The target is an HNH domain-containing protein from a Bacteroidota bacterium: MKENDFLCPQCRGQLKPNNKIIFSVKTKDGSVGLMLLSPHLGEYSVVKHKSFKLIDGEHLEVYCPICHENLGDQHEHKDLAKVLMINGEDKEYEIVFSLIVGQKCTYKVLGEDVEPFGEDADEYFNFWGEAPAY

The starting binder is a nanobody of 118 residues: QVQLVETGGGLVQPGGSLKLSCAASGSSIDDYFMGWYRQAPGKQRELVATMIDEDTTFSEDSVKGRFTISRDNAKNTVYLQMNSLKPEDTAVYYCNAIPKMGDPPNYWGQGTQVTVSS

Here is the predicted structure of the unmutated complex.
């Protein structure tokens, strides 16, 4: 089975070279790290340098490690970022994910279709036009 | 702040080996996440290998076991040892440095061509 490819929306550089998606990440205190994330939607494992500290609830700046585009600028919601995904049938999806450390929500978007993943996916249902969680 | 110069590319037959060097100047490589990327004609630039920390590296699946990233701090140089080369490894290889602090501009070398052809 052909695995999914993940591309930067700006430069279309490959973000998933080996079963991991790579981003350059800047924290509020100015520290920069490389983060390697699972390419499987709904999985939130992270590989990073052991000295690079992430604080739950912190809003991260996430960049393409190739062209330095701020991936948060690729999406209208300030807490969400976007990359592209090409599946094994060459269909191109938008993959939207949270910039907030500890939020486990991901959205696979094709036109009007939004498929949510992760235990925190209801956090942004109002943005996607779904009923609010009370 | 850091200037990167790649060397070691060239023409090699399938099954051959090359060792790429990335000499850094202006700053210590210890202040950066160092990595190798490649771009084949008509394709997107992609990560080949990167140093995650002092004991851990990460490599693209198609090169895992064949390519090894390493560094020599005394020479301020990063290497990519490429073994068992295949025609699909043909690309321009770029050295990359991402600062560990501050705004994260990507610093790139000029690239070195690797061609694997009989």
């Amino acid at each position: 089975m052909k695995e999914n490819d993940f591309l930067c929306p700006q430069c279309r550089g490959q973000l998933k070279p080996n079963n991991k998606i790579i981003f350059s990440v800047k924290t509020k205190d100015g520290s920069v790290g490389l983060m390697l994330l699972s390419p499987h939607l709904g999985e939130y494992s992270v590989v990073k340098h052991k000295s690079f500290k992430l604080i739950d609830g912190e809003h991260l700046e996430v960049y393409c490690p190739i062209c330095h585009e701020n991936l948060g600028d690729q999406h209208e919601h300030k807490d969400l970022a976007k990359v592209l995904m090409i599946n094994g049938e060459d269909k191109e999806y938008e993959i939207v994910f949270s910039l907030i450390v500890g939020q486990k929500c991901t959205y696979k978007v094709l036109g009007e279709d939004v498929e949510p993943f992760g235990e925190d996916a209801d956090e942004y249902f109002n943005f996607w036009g779904e009923a609010p969680a009370y | 702040q850091v200037q990167l110069v790649e060397t070691g590319g060239g023409l090699v037959q399938p099954g051959g080996s090359l060792k790429l060097s990335c000499a850094a100047s202006g700053s210590s490589i210890d202040d950066y996440f160092m990595g190798w990327y490649r771009q084949a004609p008509g394709k997107q630039r992609e990560l080949v290998a990167t140093m995650i920390d002092e004991d851990t590296t990460f490599s693209e699946d198609s090169v895992k076991g064949r390519f090894t990233i390493s560094r020599d701090n005394a020479k301020n140089t990063v290497y990519l040892q490429m073994n068992s080369l295949k025609p699909e490894d043909t690309a321009v290889y770029y050295c990359n440095a991402i600062p560990k602090m501050g705004d994260p501009p990507n610093y790139w070398g000029q690239g070195t061509q690797v061609t694997v052809s009989s």

The site is a largely hydrophobic strand surface, including the target's Ile22, Val32, Leu34 and Leu36, bordered by loops around its Asn18, Asp29, His49 and Ile66. Numbering runs sequentially along each chain and follows no antibody scheme. All structures and binding effects here are computed rather than measured. Each step edits the working design, the best binder so far.

With leucine in place of Asp53 and tyrosine in place of Pro104, is binding tightened or loosened? Loosened, by the look of the prediction, so we keep the starting design. Asp53 in CDR2 rests against the target's His49, and Pro104 in CDR3 against its Val32, Tyr63 and His68. The variant cannot be placed reliably, so its contacts offer no explanation.

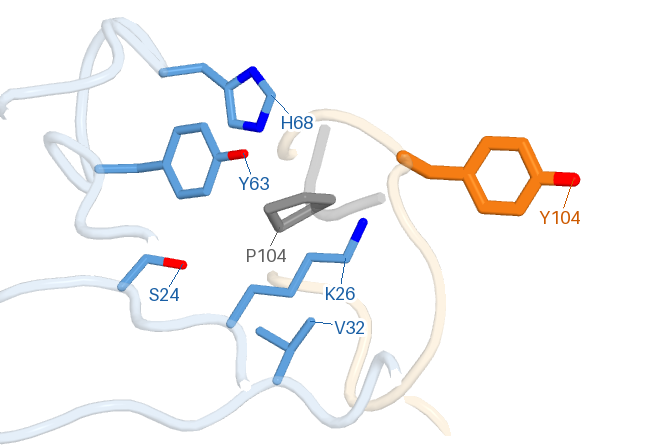
Tyrosine (orange) in place of Pro104 (gray), overlaid on the earlier pose, with target Val32, Tyr63 and His68 (blue). Throughout, dashed lines are the polar contacts of just the one model drawn; a bond that most other predictions lack is treated as absent in the text.

Do serine in place of Thr50 and glutamate in place of Asp53 raise, lower or preserve binding? They are predicted to lower it. Thr50 only grazes the target's Ile22 and Leu34, and glutamate keeps the charge beside its His49. Mild as both edits look, no dependable pose emerges to show why they cost anything.

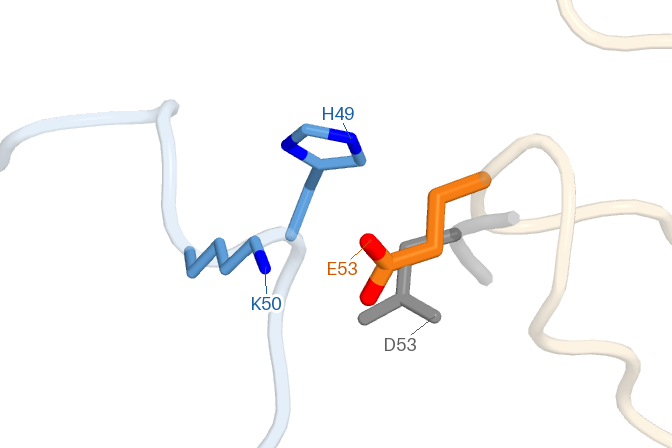
Glutamate in place of Asp53, beside target His49 and Lys50.

Do tyrosine in place of Phe58 and arginine in place of Met101 make this binder stickier? Yes, far stickier in the prediction, and both enter the working design. In CDR2, Tyr58 keeps the ring's contacts with target Pro17, Asn18, Lys20 and Leu36, adds Ile22, and hydrogen bonds to the backbone of Asn18 and Lys20. In CDR3, methionine simply lies against target Gly30 and Ser31, whereas arginine bonds to Ser31 and the Asp29 backbone. The added hydrogen bonds plausibly explain the gain, though we cannot divide the credit.

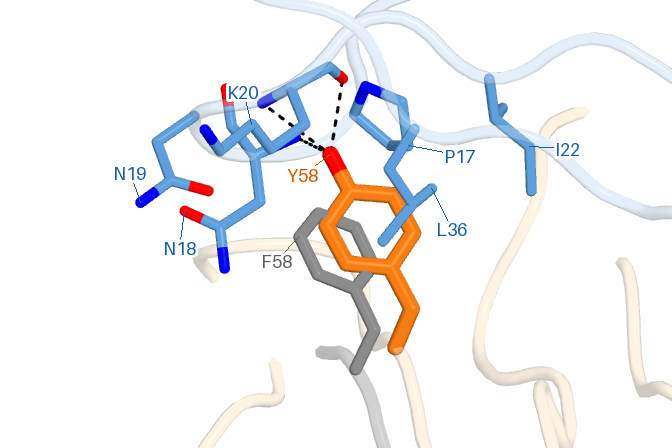
Tyrosine in place of Phe58, among target Pro17, Asn18, Lys20, Ile22 and Leu36.

Is binding preserved, improved or reduced with tyrosine in place of Phe33 and leucine in place of Tyr58? Reduced, as computed, and neither edit stays. Tyr33 in CDR1 adds a hydrogen bond to the target's Val32 backbone. Leu58, however, touches only target Asn18 and Leu36 and forms neither of tyrosine's bonds, a loss that probably outweighs the addition.

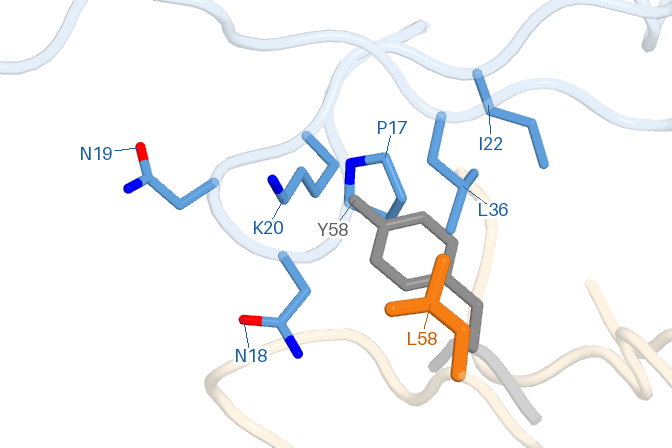
Leucine in place of Tyr58, with target Asn18, Lys20 and Leu36.

Now take tryptophan in place of Tyr58 and alanine in place of Arg101: gain, loss or wash? A large predicted loss, with no trustworthy pose. Alanine cannot make arginine's bonds to target Asp29 and Ser31, and tryptophan may be too bulky for tyrosine's seat. Either could be responsible.

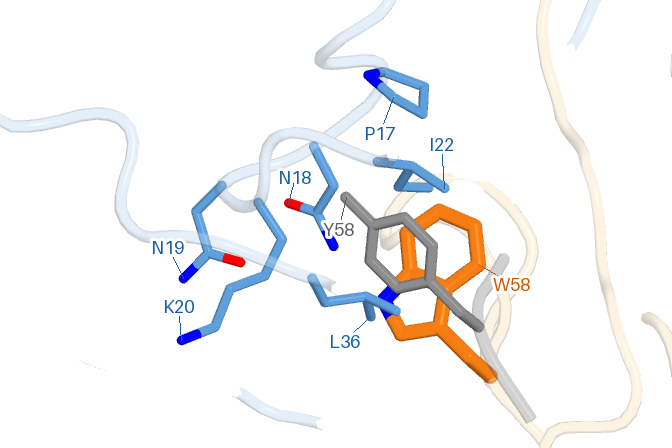
Tryptophan in place of Tyr58, near the target loop from Pro17 to Lys20.

With valine in place of Pro99 and threonine in place of Arg101, does binding tighten or loosen? It is predicted to loosen greatly. Position 99 just brushes target Val32 either way, while threonine gives up the bonds to target Asp29 and Ser31, perhaps for lack of reach. The unedited Tyr58 also loses contact with target Pro17 and Asn18, suggesting a disturbance beyond CDR3.

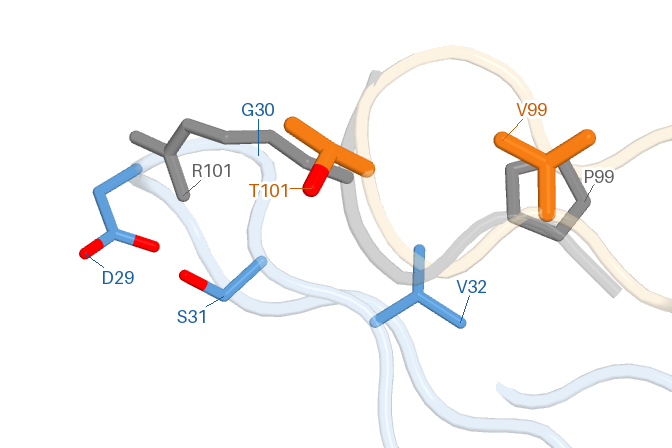
Threonine in place of Arg101 and valine in place of Pro99, along target Asp29 to Val32.

Would leucine in place of Thr50 and valine in place of Lys100 raise, lower or preserve binding? Lower it sharply, the prediction says. Thr50 sits at the edge of contact with target Ile22 and Leu34, and Lys100 pairs backbone to backbone with target Val32. Leucine might crowd the interface, or branched valine might disturb that pairing, but without a reliable pose these remain guesses.

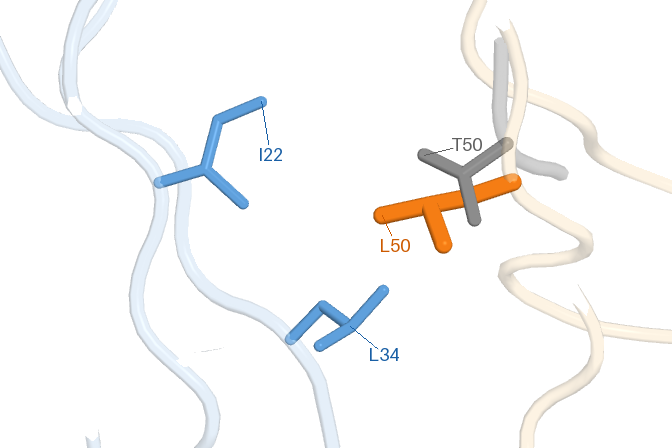
Leucine in place of Thr50, facing target Ile22 and Leu34.

Is the binder stickier with leucine in place of Pro104 and aspartate in place of Asn106? No, it is predicted to be much less sticky, and its placement is uncertain. In the working design Pro104 hardly meets target His68, while Asn106 leans on that residue and bonds to the target's Pro65 backbone. Losing proline's rigidity or asparagine's hydrogen bond donor could each matter.

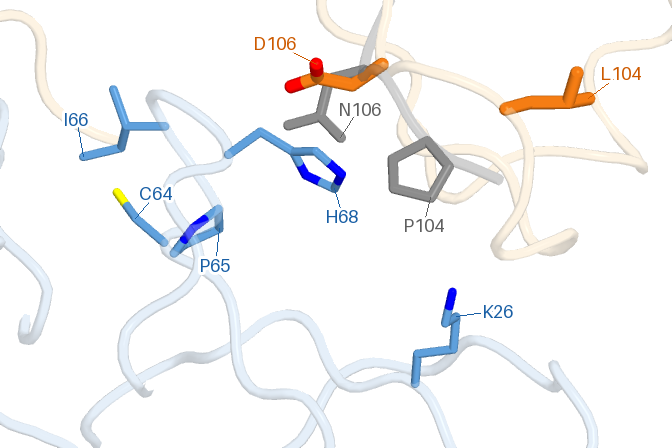
Aspartate in place of Asn106 and leucine in place of Pro104, near target Pro65 and His68.

Following isoleucine's exchange for leucine at position 52, with leucine in place of Asn106 too, is binding preserved, improved or reduced? Greatly reduced in the model. Leu52 keeps target Leu34 and Leu36 but loses Lys48. Leu106 lies along target Pro65 to His68 but forfeits the bond to Pro65. Broader packing there, even with a new bond from binder Trp108 to the target's Ile66 backbone, apparently cannot compensate.

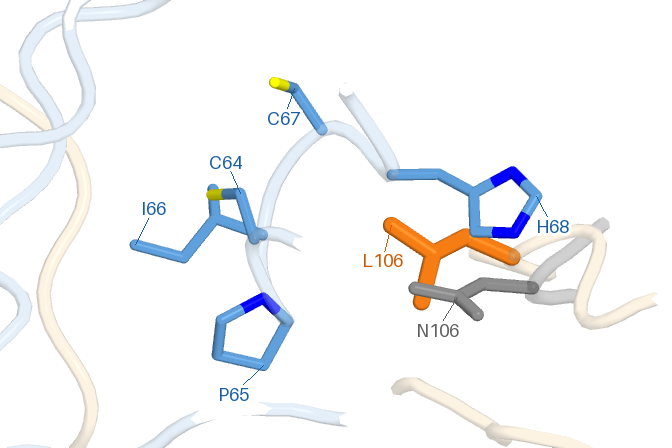
Leucine in place of Asn106, beside target Cys64 to His68.

What about isoleucine in place of Thr56 and glutamine in place of Arg101: gain, loss or wash? A predicted gain, and both are carried forward. Glutamine keeps the bond to the target's Asp29 backbone and trades Ser31 for the Gly30 backbone. Elsewhere, binder Asp53 gains bonds to target His49 and Lys50. Position 56 has no consistent contact before or after, although an indirect contribution remains possible.

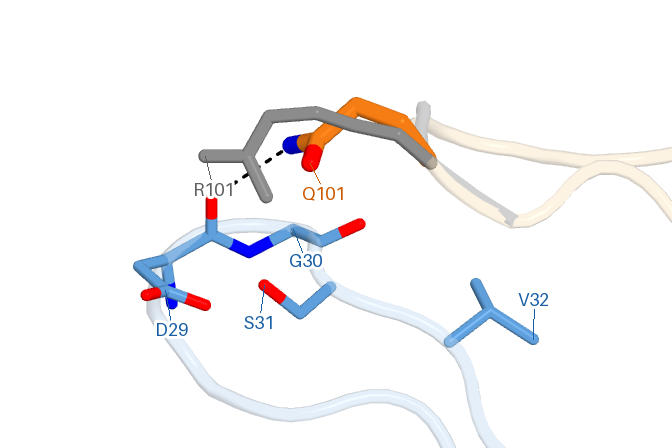
Glutamine in place of Arg101, with target Asp29, Gly30 and Ser31.

With asparagine in place of Tyr58 and glutamate in place of Asp103, is binding tightened or loosened? Much loosened, by the look of the model. Asn58 bonds to target Asn18 and touches Leu36, but lacks the ring's wider contacts. Asp103 forms a salt bridge with target Lys26, which glutamate scarcely touches, so matching the charge seems insufficient to keep that bridge.

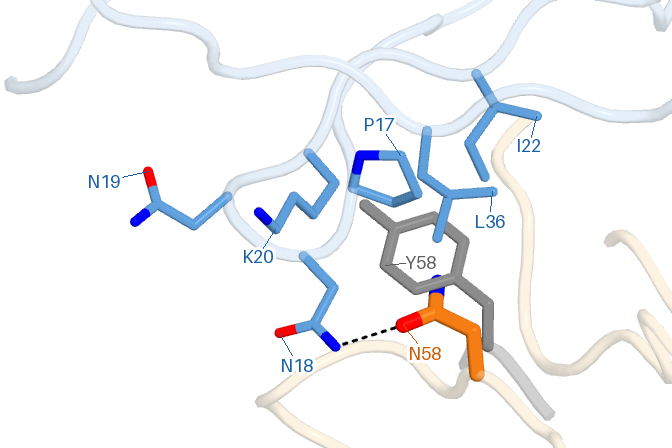
Asparagine in place of Tyr58, with target Asn18, Ile22 and Leu36.

Do aspartate in place of Ile52 and serine in place of Asn106 raise, lower or preserve binding? They lower predicted binding steeply. Position 52 leaves target Leu34, Leu36 and Lys48 for His49 and hydrogen bonds with Ser51, while Ser106 loses the bond to target Pro65. A charged group is probably a poor substitute for isoleucine against two leucines.

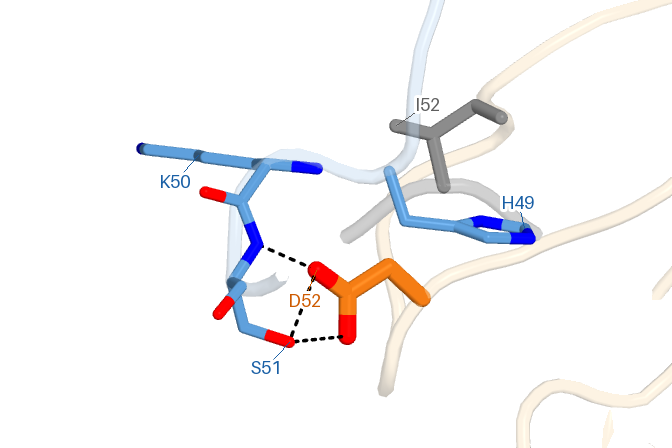
Aspartate in place of Ile52, with the old binder overlaid on the new pose, near target His49, Lys50 and Ser51.

Do isoleucine in place of Tyr58 and serine in place of Asp103 make the binder stickier? No, far less sticky, as computed. Isoleucine still touches target Pro17, Asn18 and Leu36, but tyrosine's hydrogen bonds vanish, and binder residues 59 to 61 lose contacts with the same loop. Serine offers target Lys26 a hydrogen bond instead of a salt bridge. Both changes may contribute.

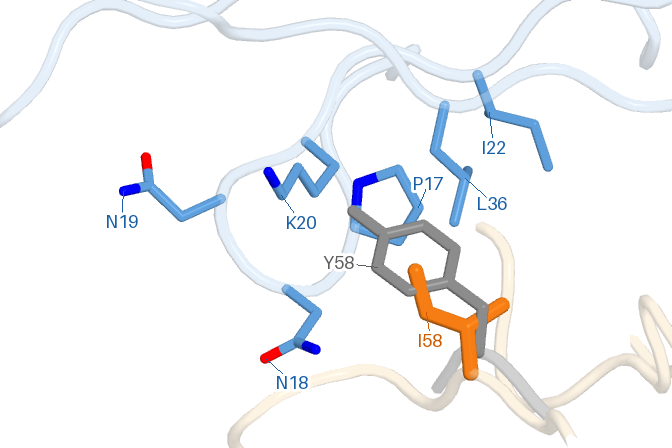
Isoleucine in place of Tyr58, with target Pro17, Asn18 and Leu36.

Is binding preserved, improved or reduced with arginine in place of Ser59 and asparagine in place of Gln101? Heavily reduced, according to the prediction. Ser59 bonds through its backbone to target Asn18, whereas arginine finds no lasting partner. Asparagine, one carbon shorter than glutamine, misses the backbone of target Asp29 and Gly30, again suggesting that reach matters.

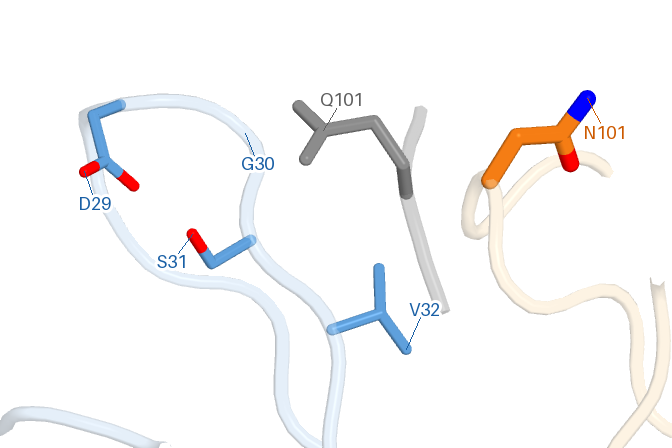
Asparagine in place of Gln101, alongside target Asp29 to Val32.

Consider lysine in place of Ile52 and glutamate in place of Asp103: gain, loss or wash? A large computed loss. The edits put a charge where isoleucine meets target Leu34 and Leu36, and lengthen the partner of target Lys26. Both seem unfavorable, though there is no credible pose to check.

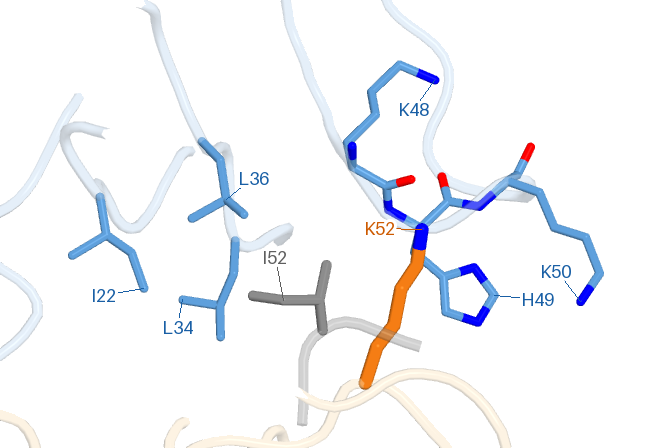
Lysine in place of Ile52, overlaid on the earlier pose, with target Leu34, Leu36 and Lys48.

With tyrosine in place of Phe33 and methionine in place of Lys100, is binding tightened or loosened? Tightened in the prediction, and both join the working design. Tyr33 still covers target Val32, Gly33 and Leu34, now also touching His49 and bonding to the Val32 backbone. Met100 keeps lysine's backbone pairing with that valine. Unlike our earlier step with Tyr33, this one retains Tyr58, which gains a bond to target Asn19. The hydroxyl at 33 plausibly helps, but methionine's share is unknown.

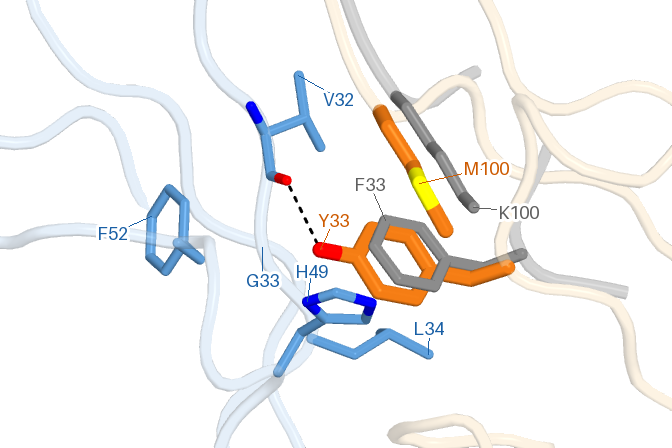
Tyrosine in place of Phe33 and methionine in place of Lys100, with target Val32, Gly33, Leu34 and His49.

Will phenylalanine in place of Tyr33 and isoleucine in place of Tyr58 raise, lower or preserve binding? They are expected to lower it greatly. Both hydroxyls go, along with their bonds to the target backbone at Val32 and at Asn18 to Lys20. Binder residues 59 to 61 again lose contacts, suggesting that Tyr58 helps seat its neighbors.

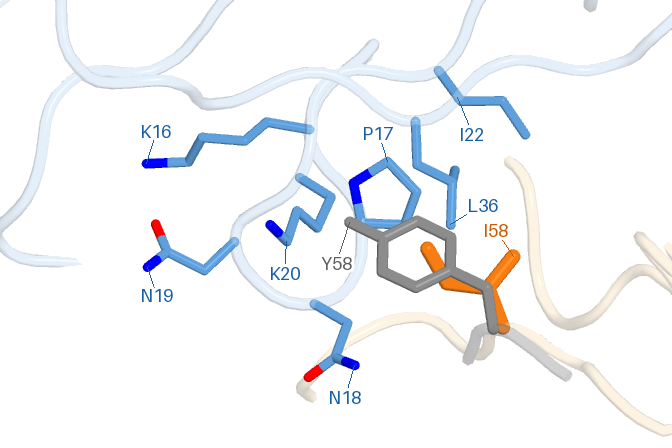
Isoleucine in place of Tyr58, with target Lys16 to Lys20, Ile22 and Leu36.

Do leucine in place of Ile56 and lysine in place of Tyr58 make a stickier binder? No, a far less sticky one in the model. Ile56 by now rests on target Val47, which leucine only skims. Lys58 retains just target Leu36, and binder residues 59 to 61 lose contacts too. A flexible, charged chain apparently cannot stand in for the ring.

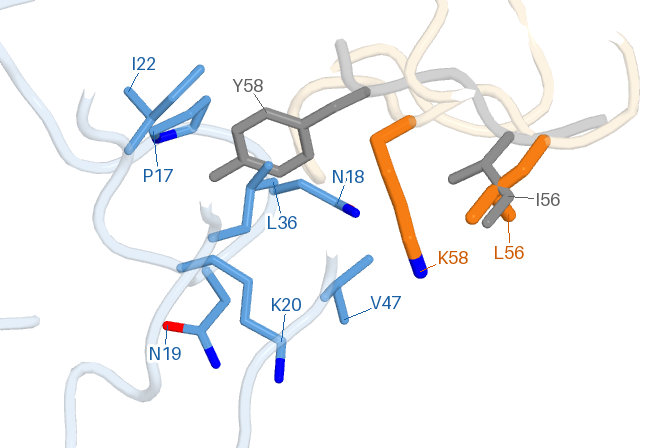
Lysine in place of Tyr58 and leucine in place of Ile56, with target Asn18, Leu36 and Val47.

The best design overall therefore carries Tyr33, Ile56, Tyr58, Met100 and Gln101. Its interface is confidently modelled, and it is predicted to bind far better than the start.

Its sequence is: QVQLVETGGGLVQPGGSLKLSCAASGSSIDDYYMGWYRQAPGKQRELVATMIDEDITYSEDSVKGRFTISRDNAKNTVYLQMNSLKPEDTAVYYCNAIPMQGDPPNYWGQGTQVTVSS

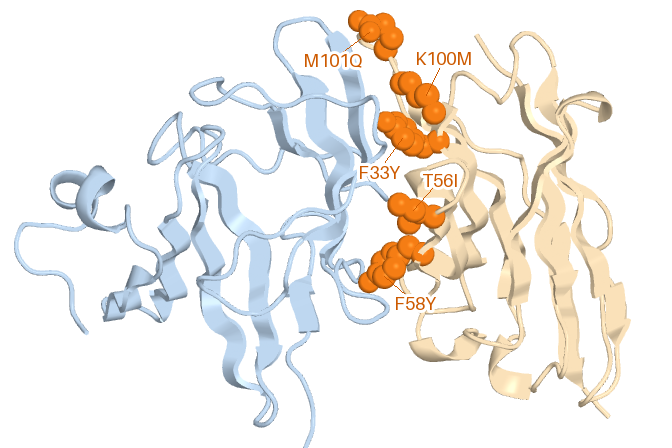
The whole final complex, with the target pale blue, the binder pale orange and side chains that differ from the start as orange spheres.

So what does this target want? The predictions favor side chains that cover its hydrophobic strands and hydrogen bond to its exposed backbone. On the binder, that means tyrosine at 58 for the target's Asn18 loop, probably tyrosine at 33 for its Val32, and a long polar residue at 101, glutamine or arginine, to reach its Asp29.

They also favor keeping binder Ile52 against target Leu34 and Leu36, Asp103 opposite target Lys26, and Asn106 bonded to target Pro65. Binder position 100 works through its backbone and accepts lysine or methionine. Because edits come in pairs, each preference is an inference. With that caution, the predictions argue against replacing Tyr58, putting a short side chain at 101 or a charge at 52, and giving up a backbone hydrogen bond for extra hydrophobic contact.